A binder for this site on a metal ion binding protein from Didymella rabiei had to cover nonpolar side chains spread over helices and strands while accommodating the histidines, charged groups and exposed backbone around them. Burying nonpolar surface is generally favourable, but polar groups stripped of water need new partners. All structures and binding effects described here came from computation, and none was measured in the laboratory.

Target sequence: MDDMDSLSETEIGELRAADNQYVLLLIDVHTHMFSEFLMYRGSQMVGRKDMRGRLHDAVKHHTDKLDPSVSATCRVVVRGYYDIEALAEPMRDRVPRFAATLSAMDPYFDFTYVLGEAAVEQKIVDLYSAVTKDENCKHILLAA

Starting 64-residue minibinder: MWLSPDVRAFEDFAKSFARILSGDGNYRIYRVSVEKDPERNELHGYLRFDGDDSVPFRFILRER

Predicted complex (target, then binder):
Amino acid sequence: MDDMDSLSETEIGELRAADNQYVLLLIDVHTHMFSEFLMYRGSQMVGRKDMRGRLHDAVKHHTDKLDPSVSATCRVVVRGYYDIEALAEPMRDRVPRFAATLSAMDPYFDFTYVLGEAAVEQKIVDLYSAVTKDENCKHILLAA
Amino acid sequence: MWLSPDVRAFEDFAKSFARILSGDGNYRIYRVSVEKDPERNELHGYLRFDGDDSVPFRFILRER
């Protein structure tokens, strides 16, 4: 049972405003590739939950150390991109399968492919440009 | 040399990120090089692994 009903209108408004904040982690999967150990562990739900939780906690910990004014309810958004046609044969099957299972677990985690030469770089640049104008995006971490 | 809290926090995240992606495999990160870009309000870093491999990593501070 949630005790939120005991909060004042002002307290509810402050919680809602803070609930819109997020920190973005952008990943070029080709420069920061999933290891075979990670994908093997992530073939099971326990391994996938562990990877997601650790990555979420690492971003949150970093944000809390850097900027204590950011809301405790600030969301962690993770976006990873890869070009499926640029993957070598064993990874061409493994990476899309692993990325799909990660993306299915959490609405704020999304690992998807793009097609075309330099399409990953361009996608990341475009997304960065869009989110730098979003006041709710407090910080951007770029692994590229 | 003493590192600023921003650089230290960035270094800690970069090491954690690399460890997570490795699946806790047998690897070594023995240096994180960090540069500040004050014109863009950014920290730029590189992770150095075994041998001469380096992997770019950037933290972008959003100006208020």

The binder met the target mainly through its first helix, the following loop and its third strand. A script chose the mutations, and each mutant was built on, and compared with, the best design so far.

## Leu21Thr and Asp24Glu

The binder's helical Leu21 lay against target His32 and hydrogen-bonded through its backbone to target Ser35, while loop residue Asp24 formed salt bridges with target Arg41 and Arg54. With Leu21Thr and Asp24Glu, computed binding went down. Thr21 kept the backbone pairing, but Glu24 found no lasting partner, perhaps because its longer side chain misplaced the charge.

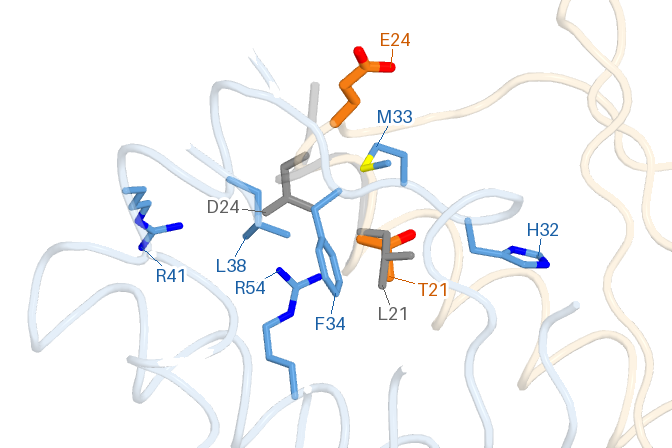
Leu21Thr and Asp24Glu near target His32, Arg41 and Arg54, with old side chains gray, new ones orange and target residues blue. The close-ups each come from a single predicted structure, whose polar contacts are dashed; the discussion ignores those that don't recur across predictions.

## Phe17Gln and Gly23Trp

Phe17Gln replaced a helix ring nestled among target Leu25, Ile27, His32, Leu55 and Ala143, and Gly23Trp enlarged a loop residue whose backbone bonded to target Ser35. The mutant scored far below the starting design and could not be placed reliably. Either an amide in nonpolar surroundings or a crowded loop could have been responsible.

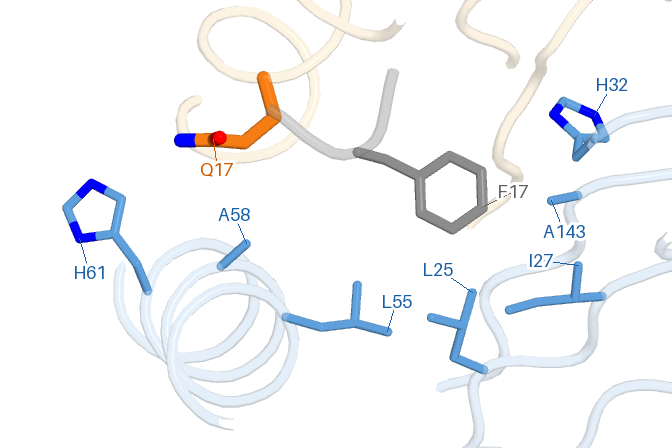
Phe17Gln overlaid on the earlier pose, among target Leu25, Ile27, His32, Leu55 and Ala143.

## Phe59Tyr and Arg62Lys

In the binder's third strand, Phe59 touched target Leu141, and Arg62 touched target Thr132 and bonded to the backbone of target Cys137. Phe59Tyr with Arg62Lys left predicted binding about unchanged, and the pair was not kept. Tyr59 now met target His32 and Ala143, while Lys62 met target Tyr128, Thr132 and Ile140, pairing backbones with the last. The gains and losses may have cancelled.

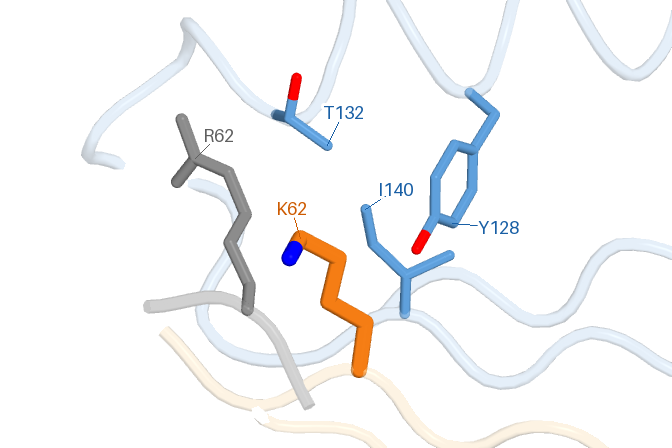
Arg62Lys beside target Tyr128, Thr132 and Ile140, with the old binder overlaid on the new pose.

## Ile20Met

Ile20Met altered a helix residue resting on target Arg54 and Leu55. This mutant was predicted to bind far more weakly, and no dependable pose emerged. Since methionine is also nonpolar, the compact, branched shape of isoleucine probably mattered.

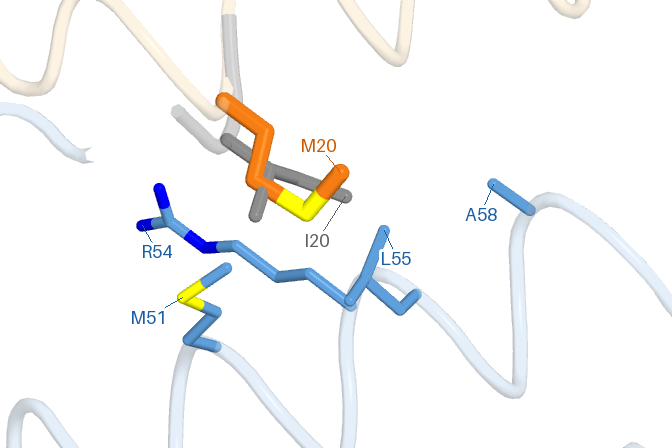
Ile20Met beside target Met51, Arg54, Leu55 and Ala58.

## Ile20Phe, Gly23Asn, Glu42Ile and Ile60Arg

Ile20Phe and Gly23Asn revisited the contacts with target Arg54, Leu55 and Ser35. In the binder's strands, Glu42Ile changed a residue grazing target Tyr128, and Ile60Arg one lying on target Leu142. The combination was inferior by the score. Its placement was uncertain, so contacts could not identify the cause.

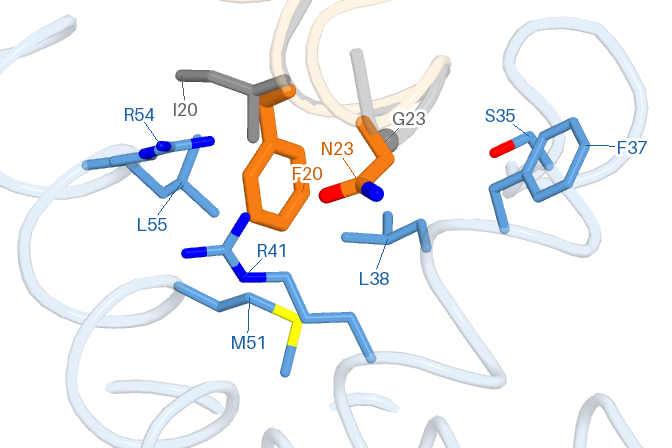
Ile20Phe and Gly23Asn near target Ser35, Arg41, Arg54 and Leu55.

## Asp6Ser and Phe10Trp

Early in the binder's helix, Asp6 brushed target Leu66, and Phe10 brushed target His62. Together, Asp6Ser and Phe10Trp were expected to hurt binding. Both new residues made only glancing contact, with Trp10 also reaching target Leu141, which left the decline unexplained.

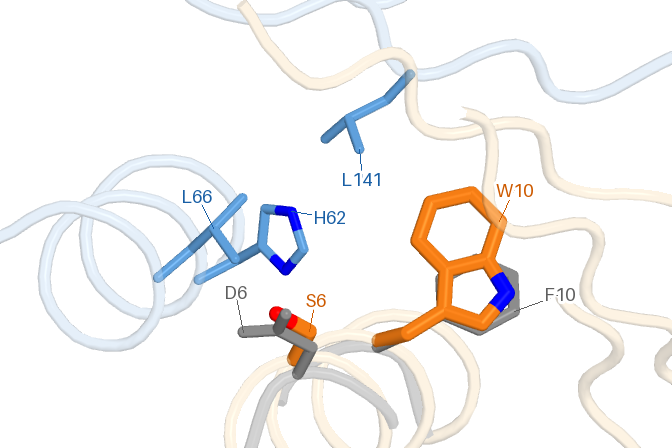
Phe10Trp and Asp6Ser near target His62, Leu66 and Leu141.

## Phe13Tyr and Leu21Arg

Phe13Tyr added a hydroxyl to a helix ring surrounded by target Leu25, Ala58, Val59, His62 and Leu141, while Leu21Arg replaced the leucine beside target His32 and Ser35. Computed binding fell sharply, with no trustworthy pose. Burying an unpaired hydroxyl was a plausible cost, although the bulky, charged arginine could also have contributed.

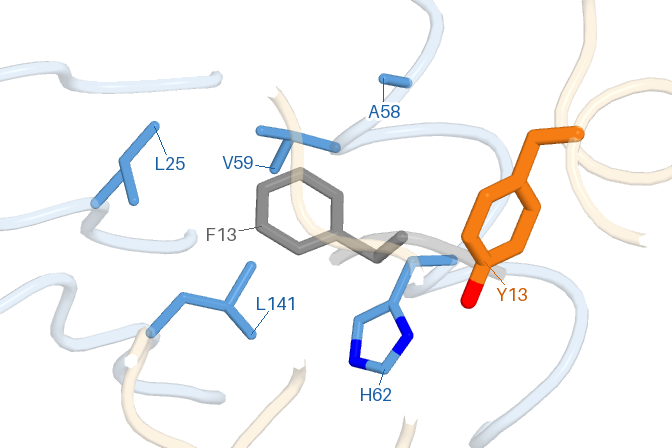
Phe13Tyr overlaid on the earlier pose, among target Leu25, Ala58, Val59, His62 and Leu141.

## Pro56Arg and Arg62Lys

Pro56Arg changed a third-strand residue whose backbone bonded to target His32, and Arg62Lys again replaced the arginine contacting target Thr132 and Cys137. The mutant was predicted to bind more tightly and became the best design so far. Arg56 only skimmed target Thr31, whereas Lys62 lay against target Tyr128 and Ile140 and paired backbones with the latter. That pairing may have helped, but it had also appeared alongside Phe59Tyr without a net gain, so neither mutation earned sole credit.

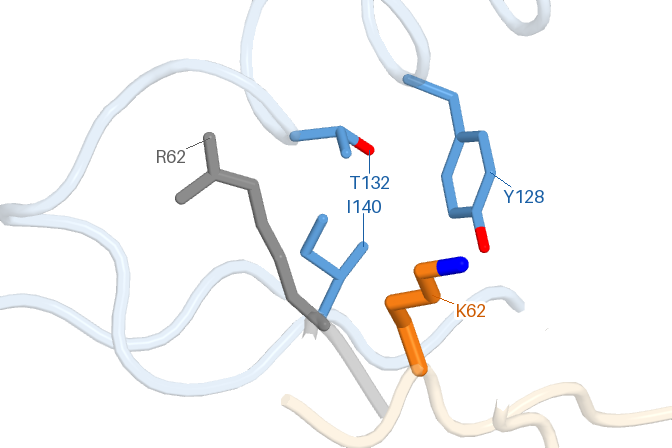
Arg62Lys near target Tyr128, Thr132 and Ile140, with the old binder superimposed on the new pose.

## Ser16Pro

Ser16Pro affected a helix position in light contact with target Ala58. It scored far below the best design so far, and its binding mode was unresolved. Proline lacks the amide hydrogen needed within a helix and probably distorted the segment carrying binder Phe13, Phe17 and Ile20.

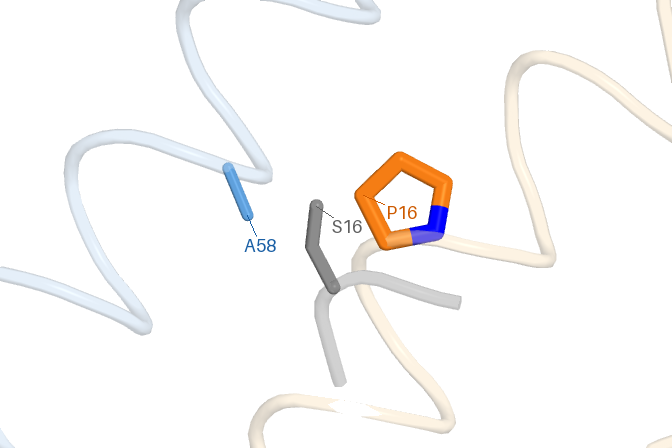
Ser16Pro beside target Ala58.

## Phe13Leu

Phe13Leu put a smaller nonpolar residue into the pocket formed by target Leu25, Ala58, Val59, His62 and Leu141. Predicted binding was much weaker. Leu13 no longer reached target Leu25 or Val59, and binder Ala9 lost its backbone hydrogen bond to target His62. The full ring seemed necessary to fill the pocket and seat the helix.

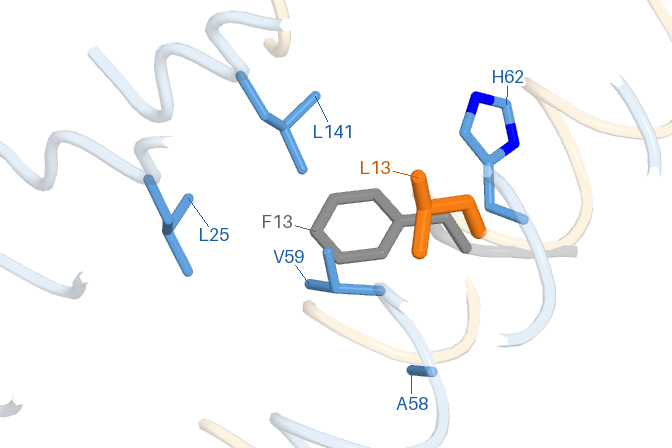
Phe13Leu among target Leu25, Ala58, Val59, His62 and Leu141.

## Gly23Pro and Lys62Arg

Gly23Pro stiffened a loop position whose backbone now bonded to target Arg41, and Lys62Arg reverted the residue on target Tyr128 and Ile140. The pair was expected to hurt binding considerably. Pro23 touched target Phe37 and Leu38, but hydrogen bonds from the loop to target Arg41 and Ser35 disappeared. Arg62 shifted to target Thr132 while retaining its backbone pairing, so either mutation could have carried the cost.

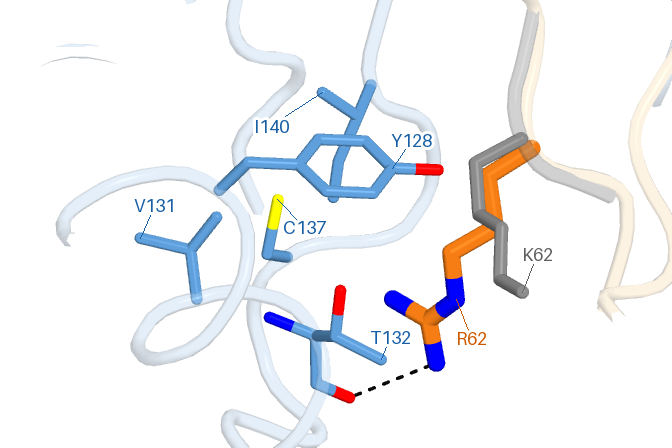
Lys62Arg near target Tyr128, Thr132, Cys137 and Ile140.

## Leu21Ser

Binder Leu21 now touched target His32 and Met33, besides bonding to target Ser35. With Leu21Ser alone, computed binding went up, and the mutation was carried forward. Ser21 kept the backbone pairing and settled against target Phe34, although binder Asp24 lost its salt bridge to target Arg54. A small side chain may have fitted this target loop more comfortably, which suggested, without proving, that Asp24Glu had burdened the earlier threonine mutant.

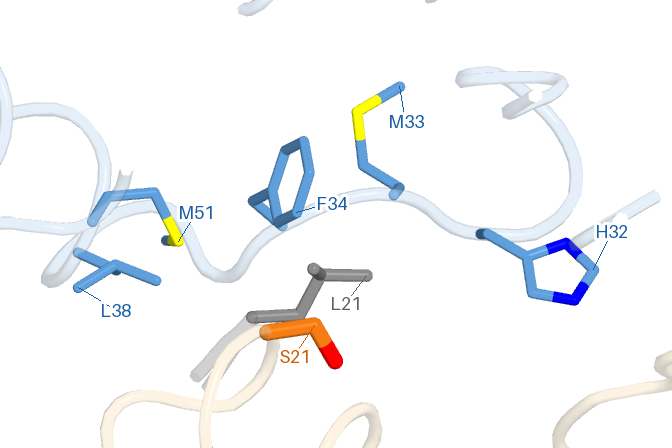
Leu21Ser near target His32, Met33 and Phe34.

## Leu61Asp

Leu61Asp introduced a charge where the binder's third strand rested on target His62 and Leu141. By the score, it was greatly inferior. Asp61 hydrogen-bonded to target His139 but gave up the leucine's packing, and the new bond probably could not repay that loss and the cost of desolvating a carboxylate.

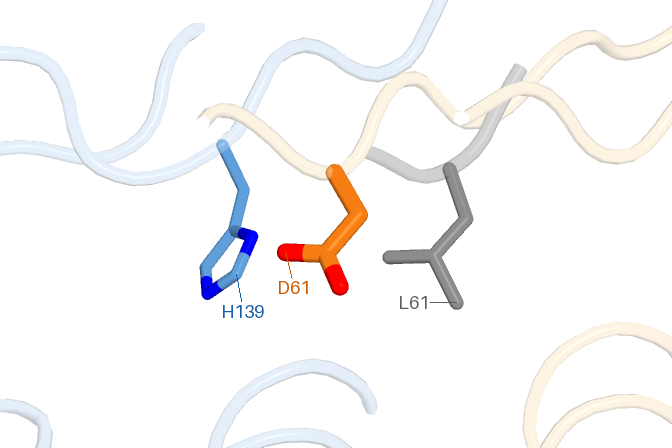
Leu61Asp beside target His139, with the old binder overlaid on the new pose.

## Glu42Ala and Phe57Trp

Second-strand Glu42 by now hydrogen-bonded to target Tyr128, and third-strand Phe57 leaned on target His32. The mutant carrying Glu42Ala and Phe57Trp was predicted to bind much more weakly. Ala42 made no persistent contact, and Trp57 found no partner beyond the same histidine. The missing hydrogen bond, the larger ring or both may have been costly.

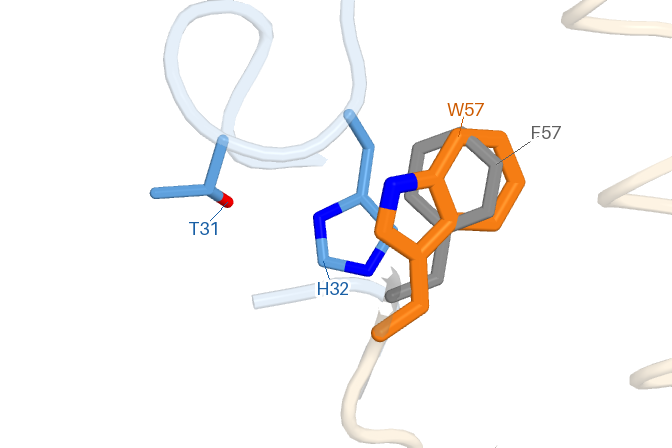
Phe57Trp beside target Thr31 and His32.

## Phe17Tyr, Gly25Ala, Ile60Val and Arg64Asn

Phe17Tyr modified the helix ring among target Ile27, His32, Phe34, Leu55 and Ala143, and Gly25Ala changed a loop residue without stable contacts. Ile60Val shortened the strand residue paired with target Leu142, while Arg64Asn replaced the terminal residue contacting target Thr132 and Lys138. This mutant scored above the best design so far and replaced it.

Tyr17 kept most of the ring's packing and hydrogen-bonded to the backbone of target His32. Asn64 bonded to the backbones of target Val131, Cys137 and Lys138, Val60 preserved the strand pairing, and Ala25 remained unengaged. The new bonds offered a likely explanation, though no mutation was tested alone.

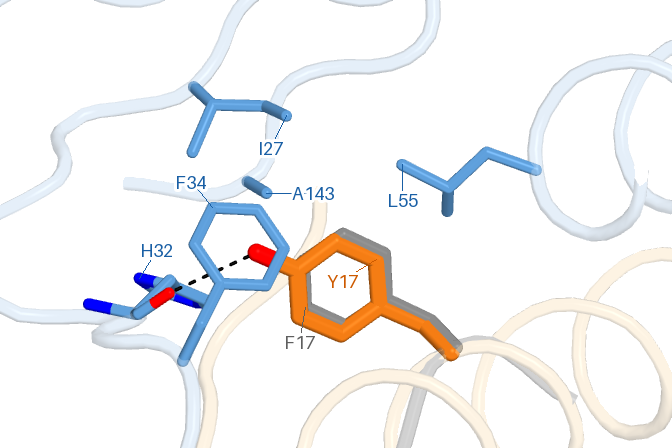
Phe17Tyr among target Ile27, His32, Phe34, Leu55 and Ala143.

## Pro5Ser

Pro5Ser changed a residue near the start of the binder's helix that had no lasting contact with the target. It was expected to help binding and was retained. Ser5 also stayed clear of the target, while binder Leu61 gained contact with target His139 and binder Glu63 approached the like-charged target Asp67. These shifts did not clearly explain the gain, which may have arisen within the helix.

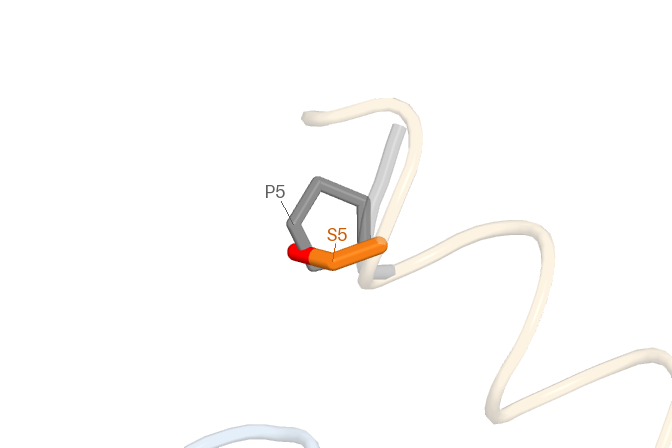
Pro5Ser, with no target residue near enough to be drawn.

## The resulting interface

The best design overall scored far above the start and had a confidently predicted interface. It carried Pro5Ser, Phe17Tyr, Leu21Ser, Gly25Ala, Pro56Arg, Ile60Val, Arg62Lys and Arg64Asn.

Final sequence: MWLSSDVRAFEDFAKSYARISSGDANYRIYRVSVEKDPERNELHGYLRFDGDDSVRFRFVLKEN

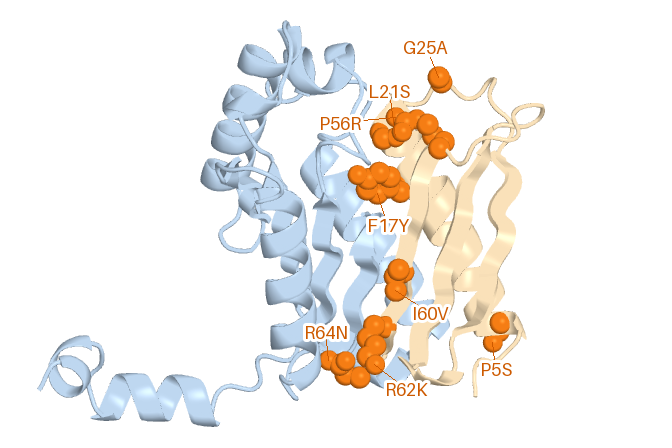
The final complex, with the target pale blue, the binder pale orange and side chains differing from the start as orange spheres.

The predictions favoured a binder helix with closely fitted side chains: phenylalanine at 13 to reach target Leu25 and Val59, an aromatic ring at 17, where tyrosine could also bond to target His32, and isoleucine at 20 against target Arg54 and Leu55. At binder position 21 they preferred a small serine that preserved backbone pairing with target Ser35.

Along the binder's third strand, they favoured nonpolar Leu61 between Val60 and Lys62, whose backbones paired with target Leu142 and Ile140, respectively. Binder Phe57, Phe59, Glu42 and Asn64 supplied further packing and hydrogen bonds, though their separate value remained untested. The clearest changes to avoid were leucine at 13, proline at 16, methionine at 20 and aspartate at 61. Mutants replacing binder Gly23 also scored poorly, but always carried other mutations.